# Mutating a minibinder against a MarR family regulator

Our target was a winged helix-turn-helix transcriptional regulator of the MarR family. The site lay on its helices, where hydrophobic side chains sat among polar and charged ones.

Here is the target: MSTNRGPGFVSQAEYEHATQDVLARYEGSLDRDSFRAVWLLHQAADAARSFQTANVLDEYGLSWPQFEVVWNLWLFGERDAGWVAQAAMVSKSGLTTILAQLSARNLVTRRGDPDDARRSLVRLSDEGDRMMLDLFRLMNTVEKQFASALDDDGKRHLADLLSALLAGWEDRRAQP

And here is the 64-residue minibinder we started from: MITFDELKEEYGDDLKGFDEERAERMYRVLRKLFLNEYPDATEEDIREFFRDFVRHAKEVQARQ

Computed backbone of the complex, before any changes:
């Protein structure tokens, strides 16, 4: 039986209870703390994304993949389409669709790479830049509301632990 | 729900540089976010929050 019915169908407590029975079948051979930590990370990320989408992105008519594209362009400036696809974690064909949609709204512009005619360079338009300026503060406001169950120490501790996980992963990935 | 004409009437100079869609979308989002935190907030409270947000956005934009 599937244990994941999506947000809103199974409480965190019900999910935790159900997984305890499964973990017990392995008679202590599993790392229960790692299992719990990684699964809660997935659920918290999904919840945060859903909250940000419902409160901000929907009003701006942005899907999450579209937001990832404009976010990376805002942070890093003009980049070639290949770089943008990797940074936004989308396929090449998916990016082509996203850029067409954003261009139709005058949020991005494209130009040919003067050094390689087969590549295109992508940047935010002035209107896209102004939109992201507004969105950055709005997203921070909604992030504050999402994290309000944690006090300042809790927020810092969570961020430190997540940073440690990412650093460890990057170190392992960098080793041949 | 407040319209762009109503926003211009109340916030005139503060909305310089904002078009209708930008102002209305920002207001709708800010109203929702403010009510998430303060469910009993008045429309005047929300308008003050909006004014502060607009002023800050213009300050950040001017620093570029």
């Amino acid at each position: 039986m599937s244990t994941n019915r999506g947000p809103g169908f199974v409480s965190q407590a019900e999910y935790e209870h159900a997984t305890q029975d499964v973990l017990a079948r392995y008679e202590g051979s599993l790392d229960r703390d790692s299992f719990r930590a990684v699964w809660l990370l997935h659920q918290a990320a999904d919840a945060a994304r859903s909250f940000q989408t419902a409160n901000v992105l929907d009003e701006y008519g942005l899907s999450w993949p579209q937001f990832e594209v404009v976010w990376n362009l805002w942070l890093f400036g003009e980049r070639d389409a290949g770089w943008v696809a990797q940074a936004a974690m989308v396929s090449k064909s998916g990016l082509t669709t996203i850029l067409a949609q954003l261009s139709a709204r005058n949020l991005v512009t494209r130009r040919g790479d003067p050094d390689d005619a087969r590549r295109s360079l992508v940047r935010l338009s002035d209107e896209g830049d102004r939109m992201m300026l507004d969105l950055f503060r709005l997203m921070n406001t909604v992030e504050k509301q999402f994290a309000s169950a944690l006090d300042d120490d809790g927020k810092r501790h969570l961020a430190d632990l997540l940073s440690a996980l990412l650093a460890g992963w990057e170190d392992r990935r960098a080793q041949p | 729900m407040i319209t762009f004409d109503e926003l211009k009437e109340e916030y005139g100079d503060d909305l310089k540089g904002f078009d209708e869609e930008r102002a209305e979308r920002m207001y709708r989002v800010l109203r929702k976010l403010f009510l998430n935190e303060y469910p009993d907030a008045t429309e005047e409270d929300i308008r003050e929050f909006f004014r502060d947000f607009v002023r800050h956005a213009k300050e950040v934009q001017a620093r570029q």

Every structure was computed, and every verdict on binding was inferred from those structures, with nothing measured.

At the start, binder helix 2 ran from target R130 and D134, past L138, toward N55 and Q145. Binder helix 3 lay beside target L133 and R137. Each mutant was made from the best design so far and compared with it.

## 1. L7V, D45Q and Q64E

Together, L7V, D45Q and Q64E were a probable improvement in predicted binding, and were carried forward. Binder positions 7 and 45 had no lasting target contact, while the tail residue went from grazing target D129 and L133 to grazing R130 and L133. Among the shifts elsewhere, target R137 switched its salt bridge from binder D52 to binder E59, and binder L30 reached target T141. We could not credit any single mutation.

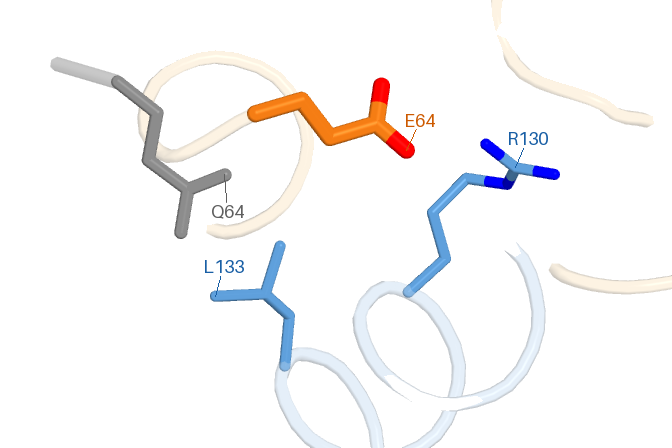
Q64E near target R130 and L133, with the old binder laid onto the new pose, the old side chain gray, the new one orange and target residues blue. The close-ups each come from a single predicted structure, whose polar contacts are dashed; the description keeps to bonds found in a majority of the models.

## 2. L30I

L30I was expected to weaken binding. The leucine, in binder helix 2, had rested against target L138 and T141; with isoleucine, the binder could not be placed reliably. Isoleucine branches nearer the backbone, which may have spoiled the fit despite its equal size. Leucine stayed.

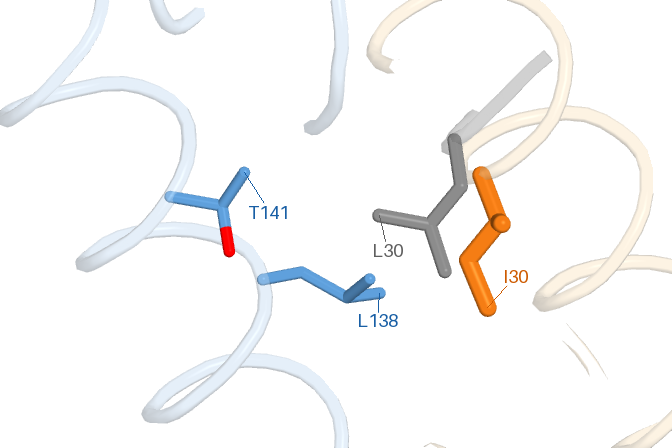
L30I beside target L138 and T141.

## 3. E59L

Following E59L in binder helix 3, predicted binding was greatly reduced. The glutamate had formed a salt bridge with target R137, and the mutant had no dependable pose. Leucine cannot pair with arginine's positive charge, a likely reason for the loss. Glutamate stayed.

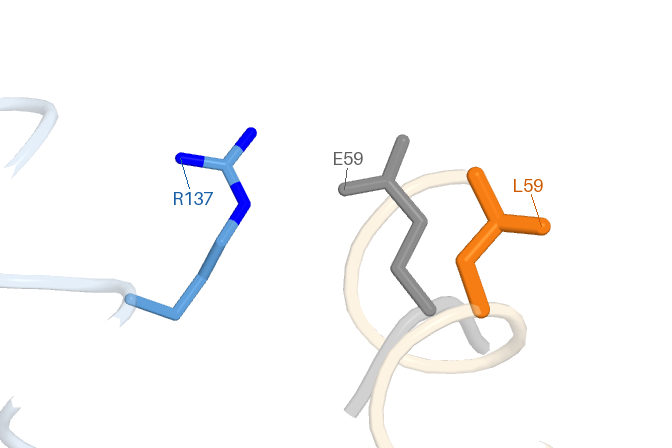
Binder E59L beside target R137, with the mutant laid onto the earlier pose.

## 4. R28K, L33K, E59G and E64M

Given R28K, L33K, E59G and E64M, we would expect sharply diminished binding, and the set was dropped. Its placement was uncertain, so consider what had been there. Binder R28 had paired with target E59, and the binder's own E59 with target R137. Binder L33 had nestled against target N55, T141 and V142, while E64 only skimmed the surface. Burying a lysine or losing a salt bridge could each have hurt.

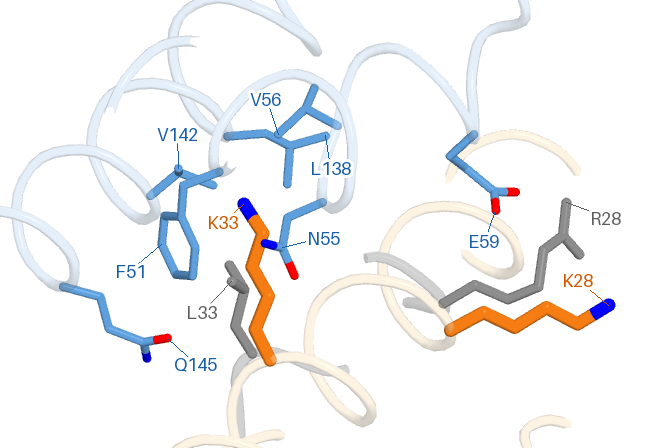
L33K and R28K laid onto the earlier pose, near target N55, E59, L138, V142 and Q145.

## 5. R25F

For predicted binding, R25F was highly detrimental. This helix 2 arginine had lain against target E59 and Y60, and phenylalanine yielded no convincing complex. A rigid ring perhaps could not replace a long, flexible, positive side chain beside an acidic residue. Arginine was retained.

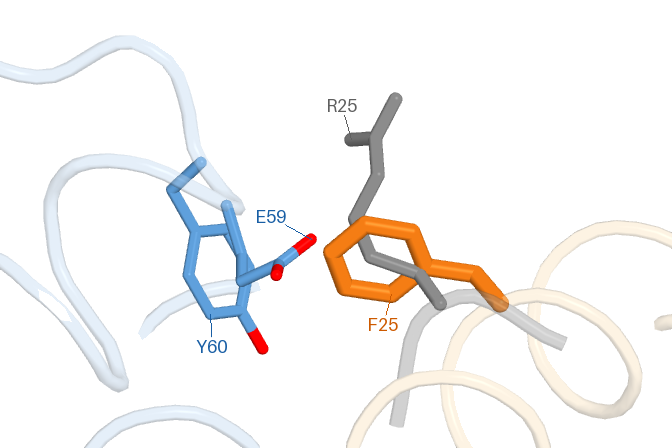
R25F beside target E59 and Y60.

## 6. N36Q

N36Q came out as a probable improvement in modelled binding and joined the best design so far. Both amides, in binder helix 2, hydrogen-bonded to target N55. Meanwhile, binder L33 gained contact with target F51, and binder V60 with target L133, although binder R25 came near the like charge of target R105. Glutamine's extra reach may have let the binder settle differently.

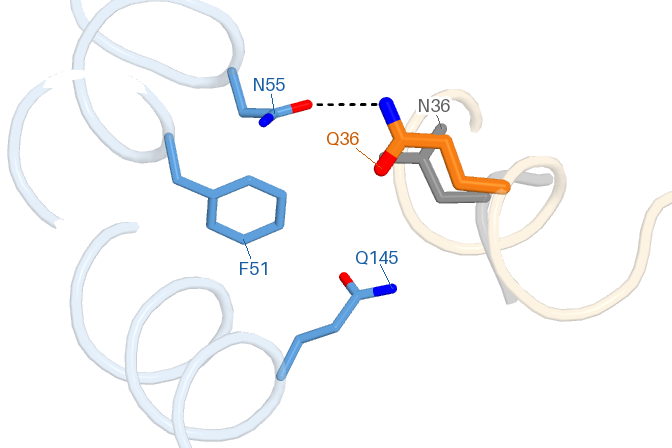
N36Q with target F51, N55 and Q145.

## 7. D5E, L35T, R51E and R63A

D5E, L35T, R51E and R63A were expected to improve binding, and all were kept. Only position 63 reached the target, brushing L133 before and after. Binder L33 actually lost its contact with target F51 and its backbone hydrogen bond to Q145, and binder Q36 lost its bond to target N55. The contacts did not explain this gain.

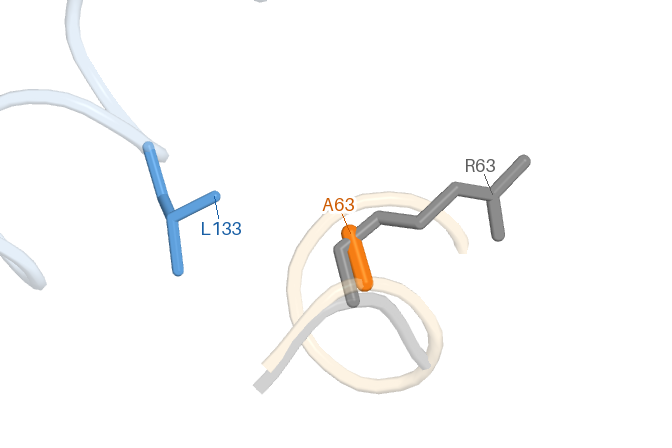
R63A beside target L133.

## 8. F18A, E59L, V60I and E64K

Following F18A, E59L, V60I and E64K, computed binding fell steeply, and none was kept. Binder V60 had sat against target L133, D134 and R137, binder E64 against target R130 and L133, and binder F18 at the fringe of target D134. No trustworthy pose emerged. E59L had been very damaging alone and might have sufficed here, so we learned little about its companions.

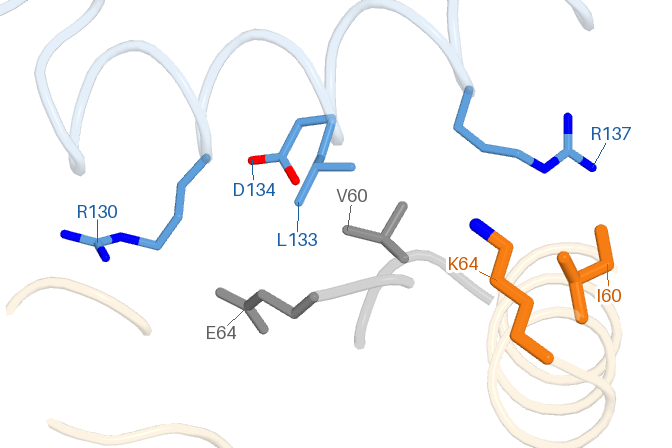
E64K and V60I laid onto the earlier pose, with target R130, L133, D134 and R137.

## 9. R25H

Given R25H, the prediction was for much diminished binding. Binder R25 had leaned on target Y60 despite the nearby positive charge of target R105; histidine left the binder's position unresolved. Like phenylalanine, it offered a shorter, largely uncharged ring, suggesting that arginine's reach or charge mattered. Arginine stayed.

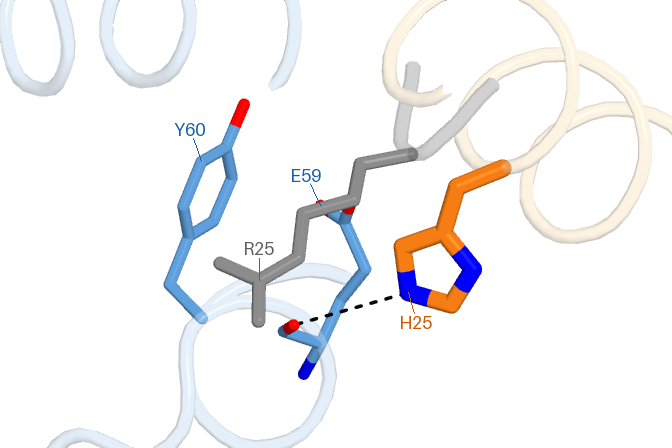
R25H beside target E59 and Y60.

## 10. A57V

For modelled binding, A57V was beneficial, and it was carried forward. Neither residue at this helix 3 position held a contact with the target, so the interface offered no explanation. The larger valine may have filled space within the binder and steadied its helices.

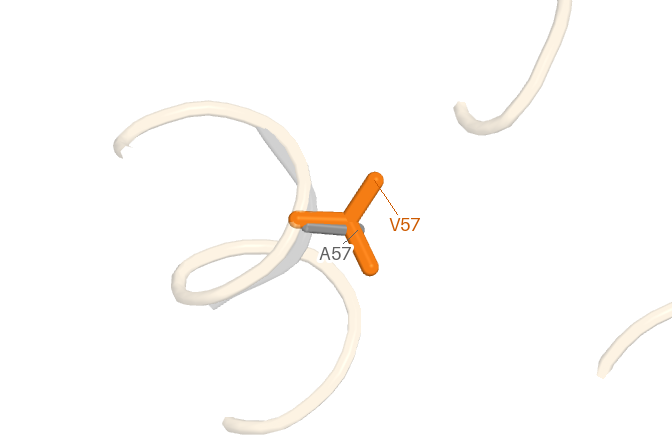
A57V, with no target residue close enough to draw.

## 11. Y27F

Y27F was a probable wash for predicted binding. Although it sat in binder helix 2, neither ring engaged the target consistently, and the hydroxyl appeared dispensable. The best design so far kept its tyrosine.

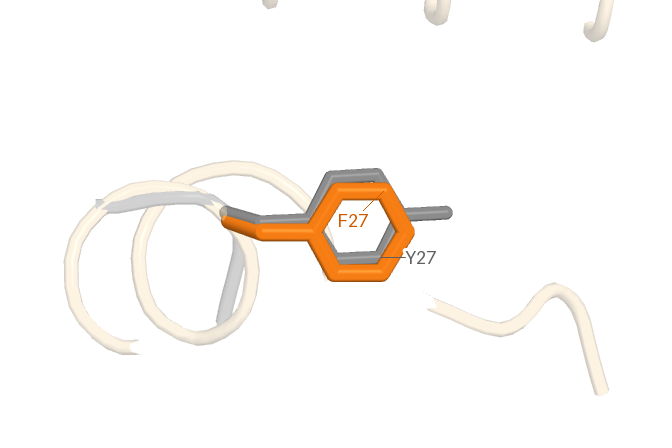
Y27F, with no target residue near enough to show.

## 12. K32E, Q36L, V60L and E64Q

K32E, Q36L, V60L and E64Q were expected to weaken binding severely, and were discarded. Binder K32 had hydrogen-bonded to the backbone of target A54, and glutamate cannot donate such a bond. Binder Q36 had grazed target N55, while V60 and E64 both met target L133. Losing the donor or reshaping position 60 was a plausible cause, but with simultaneous mutations and no reliable pose, we could not choose.

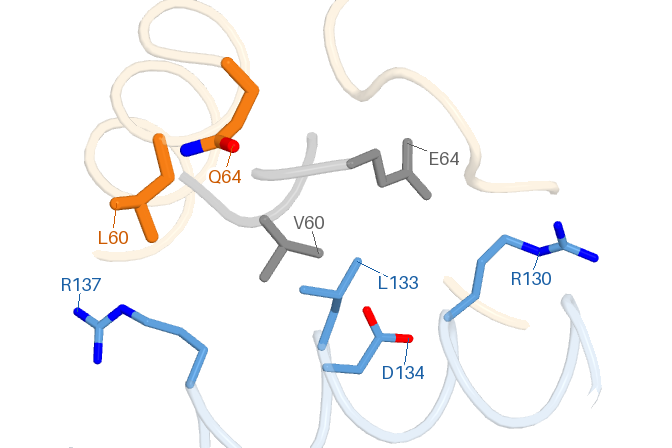
V60L and E64Q laid onto the earlier pose, with target R130, L133, D134 and R137.

## 13. D40N

Following D40N, predicted binding was essentially unaltered. This binder loop position made no sustained target contact in either form, which probably explained why removing its charge mattered so little. Aspartate remained.

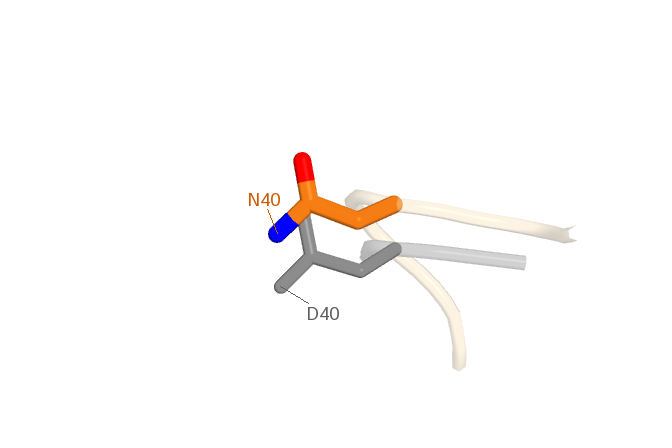
D40N, with no target residue within drawing range.

## 14. E43P

Given E43P, we would expect about the same binding, and it was not adopted. Neither residue had a persistent partner on the target. Proline often disrupts helices, but this position lay near the start of binder helix 3, where it is usually easier to accommodate.

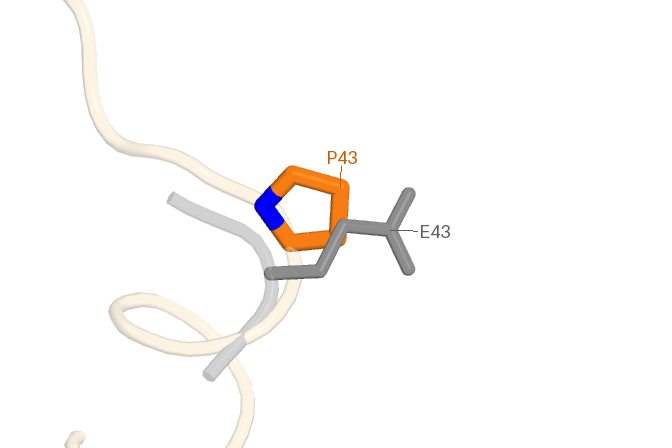
E43P, with no target residue close enough to appear.

## 15. F18R

For computed binding, F18R was detrimental. The binder's loop phenylalanine had only brushed target D134, and arginine formed no lasting contact, despite having the opposite charge to that aspartate. So slight a contact hardly explained the loss; perhaps the ring supported the binder's own fold. Phenylalanine stayed.

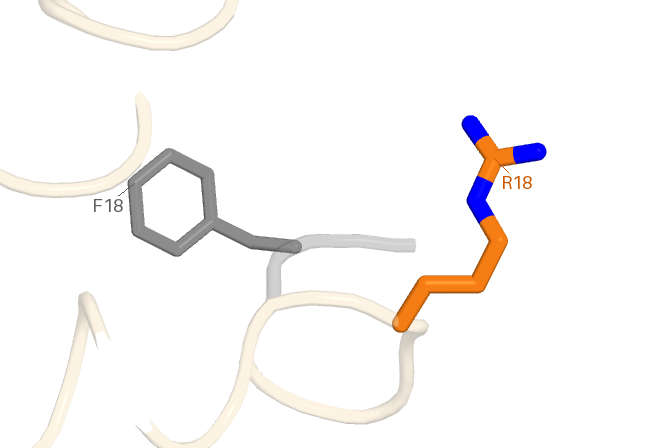
F18R, with the old binder laid onto the new pose and no target residue near enough to draw.

## 16. M26N, Q36H and A63F

M26N, Q36H and A63F were a probable major impairment to predicted binding, and were left behind. Binder M26 had lain across target D134 and L138, whereas binder Q36 and A63 were peripheral. The new complex was too uncertain to interpret. A short, polar asparagine might suit target L138 poorly, though either new ring could also have interfered.

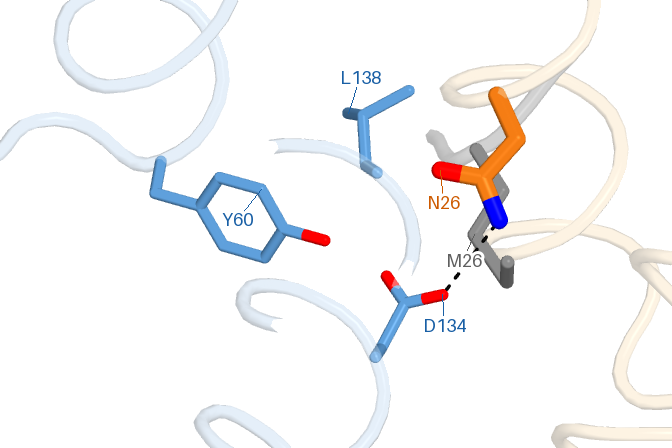
M26N with target Y60, D134 and L138.

## 17. R22V, L33V and Q36H

R22V, L33V and Q36H were expected to weaken binding greatly, and none was retained. Binder R22 had formed a salt bridge with target D134 and rested on R130. Binder L33 had fitted against target N55, V142 and Q145, with binder Q36 just reaching N55. No credible placement remained. Valine would remove the charge at 22 and shorten the reach at 33, but we could not apportion the blame.

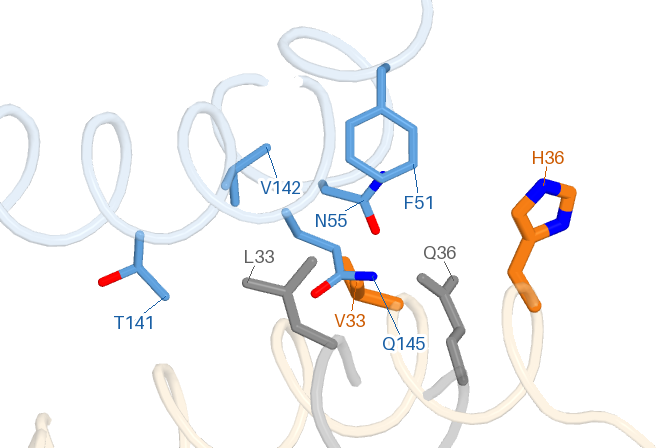
L33V and Q36H with target F51, N55, T141, V142 and Q145.

## 18. E59D

Following E59D in the binder, modelled binding was about unchanged. The shorter aspartate preserved the salt bridge with target R137 and also lay against that residue. Set beside E59L, this suggested that negative charge mattered more than exact length. The best design so far kept glutamate.

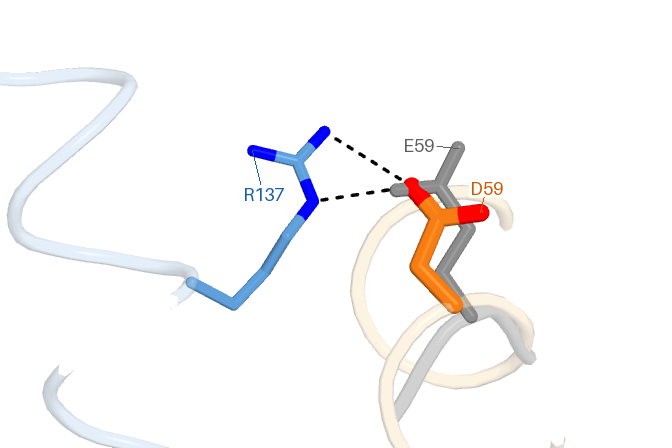
Binder E59D beside target R137.

## 19. R22K

Given R22K, the expectation was greatly diminished binding, so arginine stayed. Lysine kept the salt bridge with target D134 and pressed against it, but lost the contact with target R130. Like-charge encounters with target R130 and R105 disappeared too, without rescuing the result. Charge alone was apparently insufficient: arginine's broad, flat tip may have supplied packing that lysine could not.

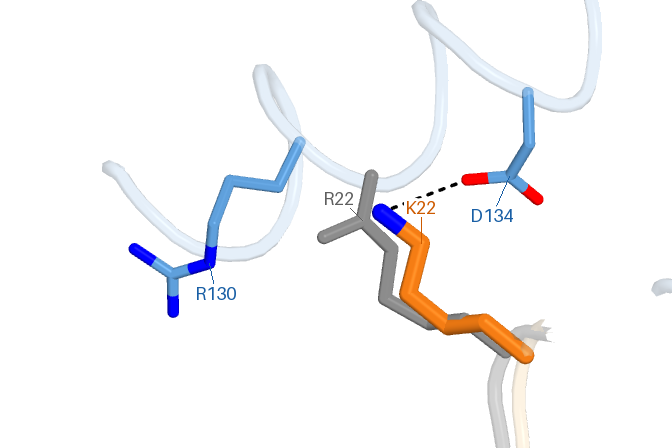
R22K with target R130 and D134.

## The resulting design

The overall best was mutant 10, carrying D5E, L7V, L35T, N36Q, D45Q, R51E, A57V, R63A and Q64E. Its predicted binding was far better than the starting design's, and its interface was modelled with confidence.

Here is its sequence: MITFEEVKEEYGDDLKGFDEERAERMYRVLRKLFTQEYPDATEEQIREFFEDFVRHVKEVQAAE

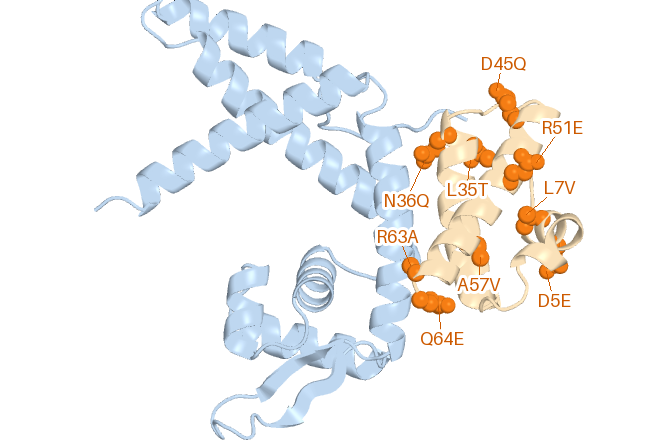
The whole final complex, with the target pale blue, the binder pale orange and side chains that differ from the start as orange spheres.

So what did this target want? Along binder helix 2, the predictions favored arginine at 22, against target R130 and D134, arginine at 25, against target Y60, and leucine at 30, against target L138 and T141. They also preferred glutamine to asparagine at 36. On helix 3, they favored an acidic residue at 59, facing target R137, and valine over alanine at 57, which had no steady target contact.

The rest of the modelled interface used hydrophobic side chains at binder M26, V29, L33 and V60, a positive R28 opposite target E59, hydrogen bonds from binder K32 and H56, and binder E64 against target L133. None of these positions was mutated alone, so their requirements were less certain.

The predictions argued against lysine at binder position 22, phenylalanine or histidine at 25, isoleucine at 30, leucine at 59 and arginine at 18. They favored preserving shape as well as charge along helix 2, while keeping a negative partner for target R137.